User: The target is a SpoIIAA-like protein from Gammaproteobacteria, possibly a single domain of it, and the design is a 66-residue minibinder.

Target: MLFPNLGQFSLTVSNNILEVYVTGAWDLAMANLLVDEMLPISEEFNNVHWAAIIDCRRWVLSTPESQVKVREGIARNIEKGLRRAAYVVDTNHIKHVQLERTNPQLTDSSPTLQAYERQYFSSYLEALKWLQSEGYTP

Starting binder: MSEREELIEMVKRAIRRVEKVKEEHEKFFEENPDDPEYPKEEQEETIEYFEKHIEILKEELRELEQ

Predicted structure:
Amino acid sequence: MLFPNLGQFSLTVSNNILEVYVTGAWDLAMANLLVDEMLPISEEFNNVHWAAIIDCRRWVLSTPESQVKVREGIARNIEKGLRRAAYVVDTNHIKHVQLERTNPQLTDSSPTLQAYERQYFSSYLEALKWLQSEGYTP
Amino acid sequence: MSEREELIEMVKRAIRRVEKVKEEHEKFFEENPDDPEYPKEEQEETIEYFEKHIEILKEELRELEQ
């Protein structure tokens, strides 16, 4: 509880899974940093489909502008091969609302968007098990 | 040595950071009072979440400082 209420993130690629840890309260500046750092990581997957496991248990919340910016970044990652996102998050209702708003909306029949799926888990192990059942391994 | 003092400073920075992001939400809601993506109930839930989180941090700070 004492530690990571500062807004920050860490990104680690293991095989075809991107591990993301998100902490603290987020503003637009932090969202911009995340989106910029994702550019070379998305190229690292080299047209292979990949997944992300995002641990949000120490994330506080994000400003509306930060949510929109990350949503745009996720849409670009989907175009670059992101297919599964496993969120590890507590059951807090407003955190779930913000995460839903932070993801692209499936409002049409885009084949790439239809191939993308996100799910929410209360434990890291359950999230990883789901990604493994979908064919992604660390 | 200064491990306790480092924890105190970290908690103080965390409180300031969370307060700043809460204020940015308040400003956004004030400037966009009828935004259909942010119903009043969710605006209230958001602010309440920040207030509860800040109170938890302040309680931890008091424990560290006693």

Where do they meet?

Model: Two binder helices and their connecting loop cover the target's N-terminal loop, its loops around Trp26 and Leu61, and helical residues including Pro64, Ile94 and Arg101. All structures and binding outcomes here are computed, not measured.

User: What does p.Met10Leu do in the binder's first helix?

Model: Predicted affinity is essentially unchanged. Met10 rests on target Phe3, whereas leucine only grazes target Leu6, so that Phe3 contact seems dispensable. The starting design remains the running best.

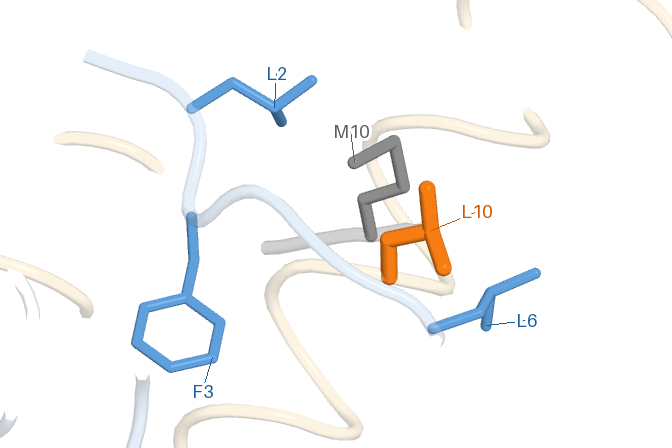
Binder p.Met10Leu near target Phe3 and Leu6, with the old side chain gray, the new one orange and target residues blue. The close-ups each come from a single predicted structure, whose polar contacts are dashed; the text counts only contacts that most of the models share.

User: And p.Tyr49Ile, in the second helix?

Model: This mutant is predicted to bind worse. Tyr49 spans target Val60, Leu61, Asn92, Ile94 and Lys95, while isoleucine reaches only Leu61 and Ile94. A short, branched side chain probably cannot cover this patch as a ring does.

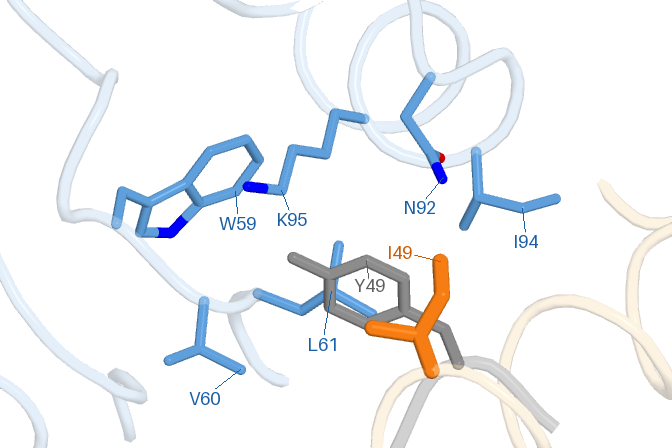
Binder p.Tyr49Ile with target Val60, Leu61, Asn92, Ile94 and Lys95.

User: How does p.Arg17Gln fare in the first helix?

Model: It brings a predicted gain and becomes the running best. Arg17 lies against target Leu6, hydrogen-bonds to the Ala25 backbone and forms a salt bridge with Asp27; glutamine merely brushes the latter two. Those losses don't explain the result, though binder Val21 and Glu42 pick up packing on target Thr63 and Val97, respectively.

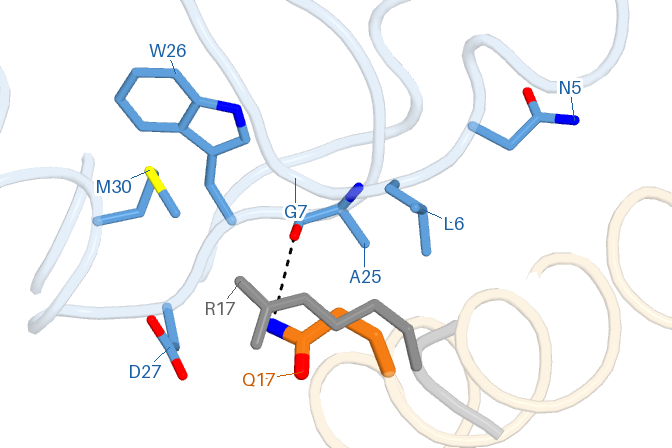
Binder p.Arg17Gln near target Leu6, Ala25 and Asp27.

User: What about p.His25Asn, two turns along?

Model: The modelled interaction gets stronger, and this mutation is carried forward too. Asparagine keeps histidine's hydrogen bond to the target Ser62 backbone, but gives up another to Gln98 and the packing on Thr63 and Pro64. A smaller polar group may make the backbone bond more comfortably.

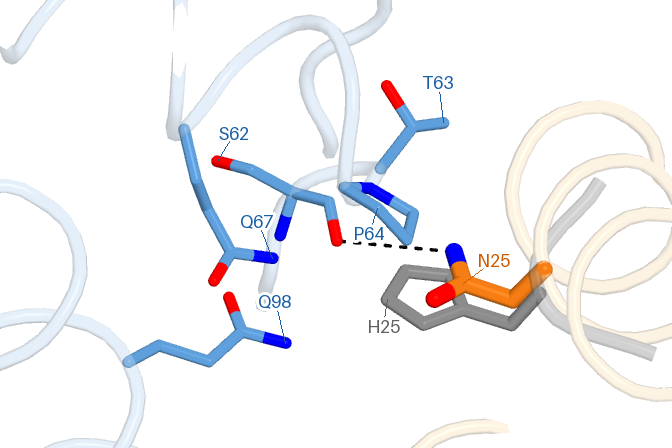
Binder p.His25Asn with target Ser62, Thr63, Pro64 and Gln98.

User: What happens with p.Thr46Leu in the second helix?

Model: There is a large predicted loss. Thr46 sits lightly against target Leu61, Ile94 and Gln98, and leucine presses on the latter two. Contacts shift along the first helix, with binder Gln17 leaving target Leu6 and Gly7, so the added bulk may displace the binder.

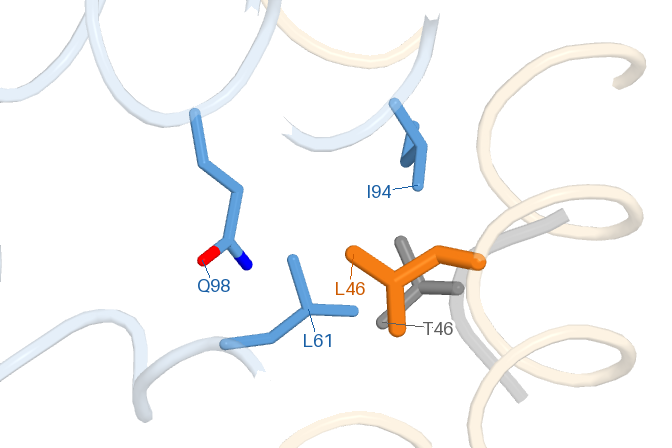
Binder p.Thr46Leu facing target Leu61, Ile94 and Gln98.

User: And p.Ala14Gly with p.Glu60Ile, one in each helix?

Model: The pair is inferior by the score. Ala14 grazes target Asn5 and Leu6, and Glu60 grazes target Leu2; neither replacement holds a steady contact. Glycine also tends to destabilize helices, but this mutant cannot separate the two effects.

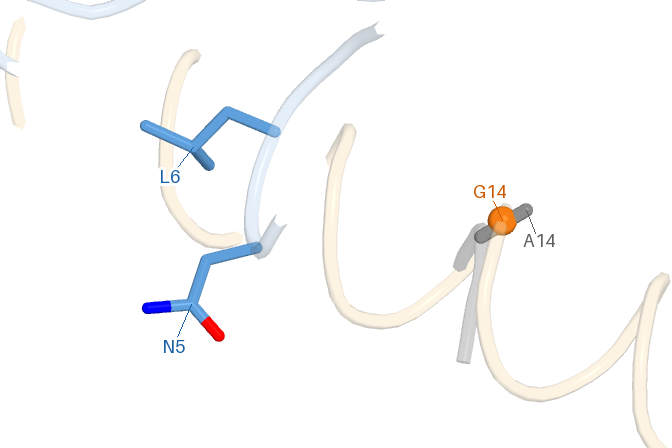
Binder p.Ala14Gly beside target Asn5 and Leu6.

User: What does p.Glu60Ile do alone?

Model: Predicted affinity decreases sharply, so this mutation could account for the pair's loss. The light touch on target Leu2 goes, as do binder Arg13's packing on target Leu6 and binder Gln17's bond to target Gly7. An acid may suit the target's nearby amino terminus, though the contacts don't explain so large an effect.

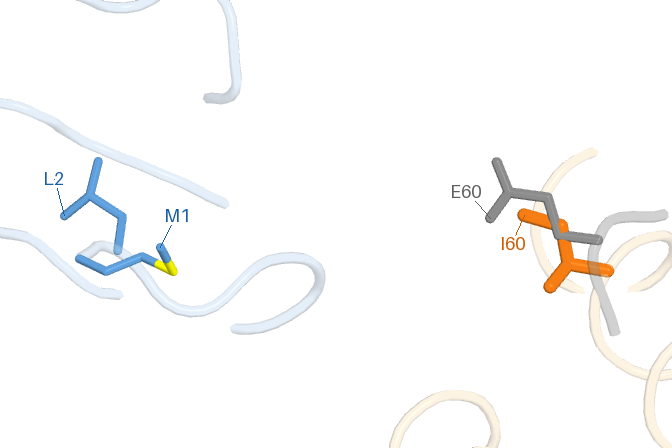
Binder p.Glu60Ile near target Met1 and Leu2.

User: How about p.Tyr49Phe?

Model: It is about level with the running best by the score, and is not kept. Phenylalanine covers the same target residues as tyrosine. Taken with the isoleucine mutant, this suggests that the ring matters and the hydroxyl adds little.

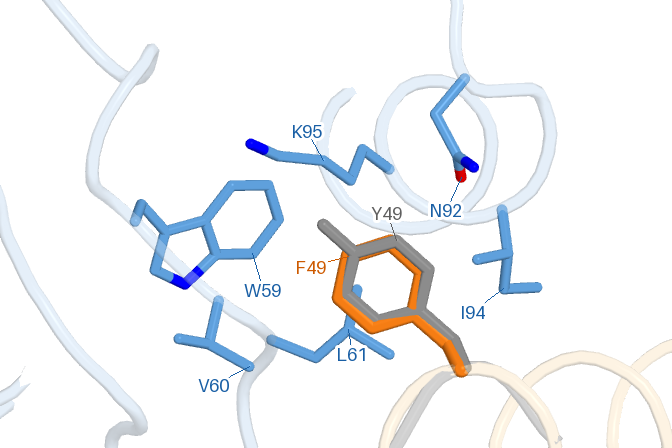
Binder p.Tyr49Phe with target Val60, Leu61, Asn92, Ile94 and Lys95.

User: And p.Gln17Tyr?

Model: The modelled interaction gets weaker. In the running best, Gln17 touches target Leu6 and hydrogen-bonds to the Gly7 backbone. Tyrosine keeps Leu6 but packs against and bonds to Ala25 instead, while binder Arg13 loses target Leu6. Since arginine also trails glutamine, this spot may prefer a smaller side chain.

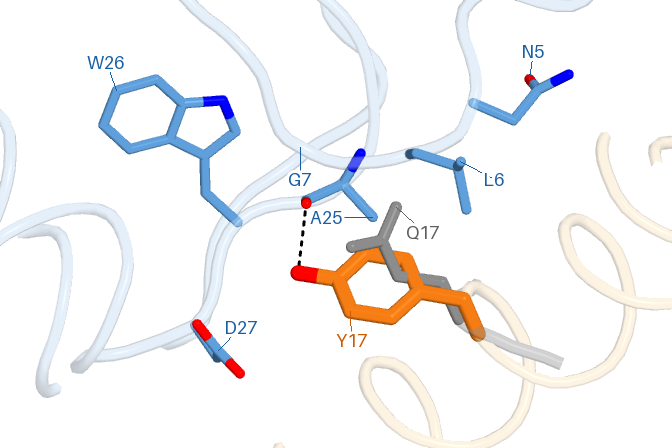
Binder p.Gln17Tyr among target Leu6, Gly7 and Ala25.

User: What comes of p.Tyr38Phe in the loop plus p.Phe50Leu in the second helix?

Model: This mutant is predicted to bind better, and both mutations join the running best. Phe38 retains tyrosine's packing on target Pro64 and Arg101. Leu50 keeps target Leu61 but lets go of Val60, and binder Val21 regains target Thr63. The trimmed side chains may seat more easily, but neither can be credited alone.

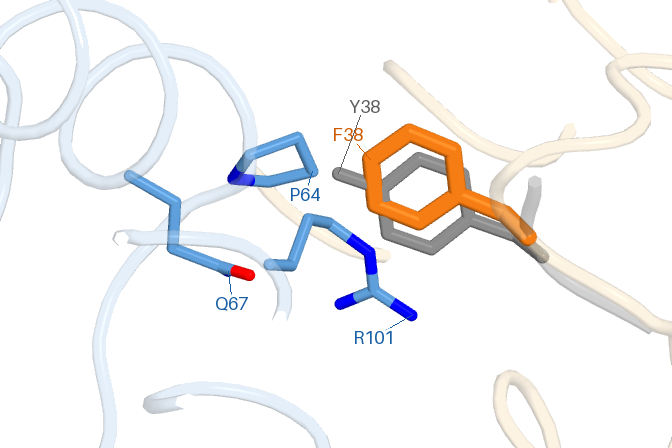
Binder p.Tyr38Phe with target Pro64 and Arg101.

User: What does p.Met10Leu do on this background?

Model: Predicted affinity again hardly moves, so methionine stays. It now lies on target Pro4 and Leu6, and leucine keeps only Pro4. Either flexible, nonpolar side chain seems adequate.

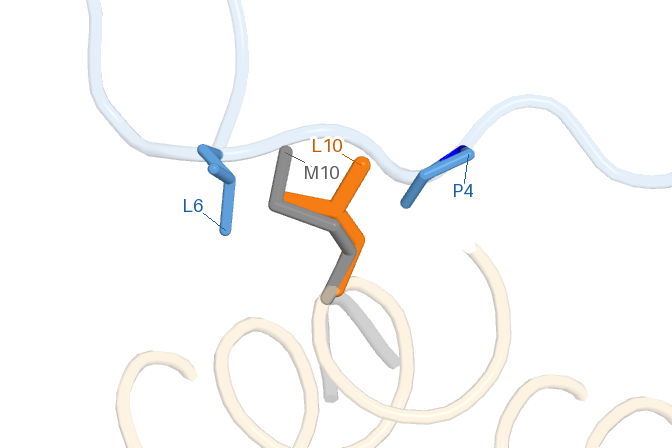
Binder p.Met10Leu beside target Pro4 and Leu6.

User: And p.Met10Pro together with p.Glu45Asp?

Model: The result is a predicted loss. Proline trades target Pro4 and Leu6 for Phe3, and may distort the first helix. In the second helix, the shorter aspartate keeps target Ile94 but loses glutamate's hydrogen bond and packing with His93. Either mutation could be responsible.

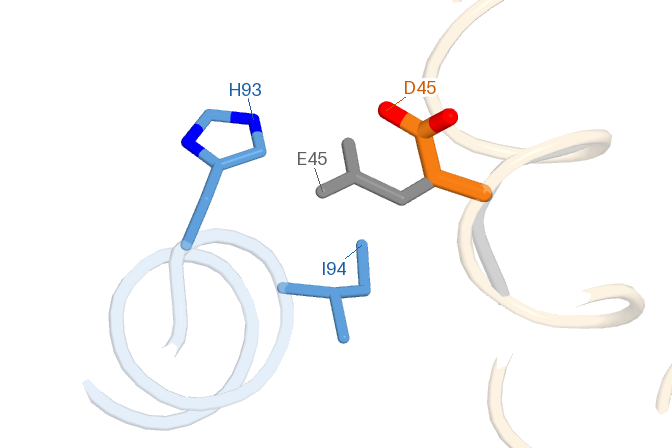
Binder p.Glu45Asp near target His93 and Ile94.

User: How does p.Glu37Val fare in the loop?

Model: It is predicted to bind far worse. Glu37 forms a salt bridge with target Arg71, and its backbone hydrogen-bonds to target Arg101. Valine only leans on Arg101, and binder Phe38 slips off target Pro64. The acid probably anchors the loop on this basic patch.

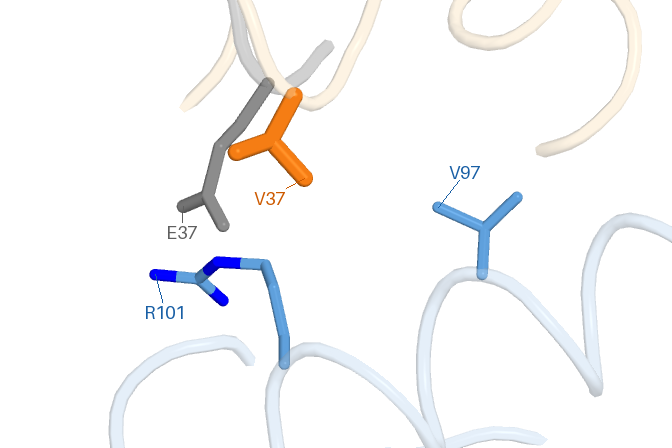
Binder p.Glu37Val near target Val97 and Arg101, with the old binder laid onto the new pose.

User: What about p.Ala14Val?

Model: The modelled interaction stays much the same, and alanine is retained. Valine turns light contact with target Asn5 and Leu6 into packing and adds Pro4, while binder Tyr49 loses target Lys95. The extra bulk appears to fit without helping.

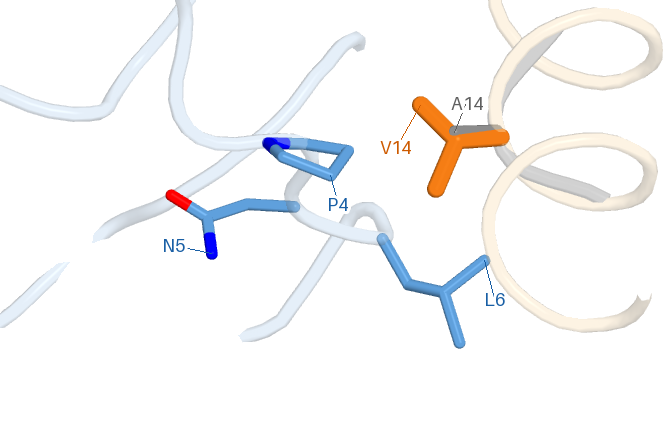
Binder p.Ala14Val with target Pro4, Asn5 and Leu6.

User: And p.Lys20Asn, in the same helix?

Model: No clear predicted gain or loss follows, so lysine stays. Its salt bridge with target Asp27 disappears, and asparagine finds no steady partner. That charge pair seems to contribute little, perhaps because water competes for it.

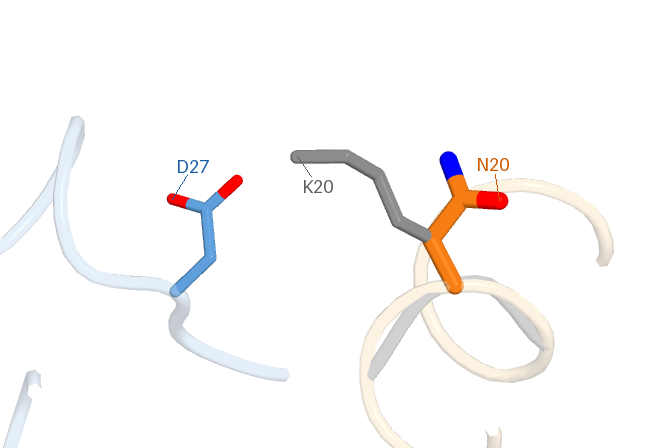
Binder p.Lys20Asn near target Asp27.

User: What does p.Met10Tyr do alongside p.Phe28Ile?

Model: Predicted affinity decreases. Tyrosine keeps target Leu6 but exchanges Pro4 for Phe3. At the far end of the first helix, isoleucine keeps phenylalanine's contact with target Pro64 and adds Glu65, while binder Glu45 loses its packing on target His93. An aromatic ring may suit Pro64 better, but neither mutation is isolated.

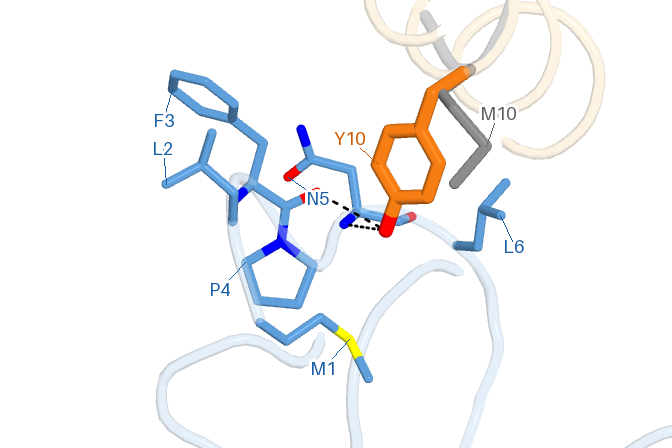
Binder p.Met10Tyr with target Phe3, Pro4 and Leu6.

User: Which design is best overall?

Model: The one carrying p.Arg17Gln, p.His25Asn, p.Tyr38Phe and p.Phe50Leu. It shows a large predicted gain over the start, with a confidently modelled interface.

Final binder: MSEREELIEMVKRAIRQVEKVKEENEKFFEENPDDPEFPKEEQEETIEYLEKHIEILKEELRELEQ

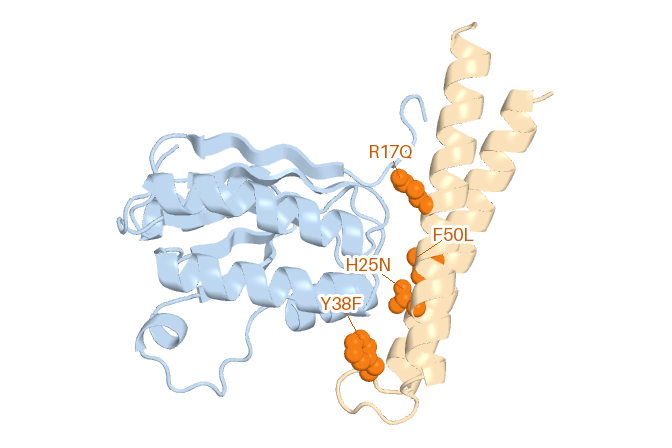
The whole final complex, with the target pale blue, the binder pale orange and side chains that differ from the start as orange spheres.

User: What does this target want from a binder?

Model: The predictions favor an aromatic ring at binder position 49, spread over target Val60, Leu61 and Ile94, and glutamates at 37, facing target Arg71 and Arg101, and at 60, beside the target's amino terminus. They favor modest, neutral polar side chains that reach the target backbone: Gln17 to target Gly7 and Asn25 to target Ser62. Binder Phe38 on target Pro64 and Arg101 and binder Leu50 on target Leu61 are supported as a pair.

Binder positions 10, 14 and 20 tolerate leucine, valine and asparagine, respectively, and salt bridges to target Asp27 look optional. The predictions argue against leucine's bulk at 46, arginine or tyrosine at 17, isoleucine at 49, and branched nonpolar residues in place of Glu37 or Glu60. On this surface they reward fit more than added contact.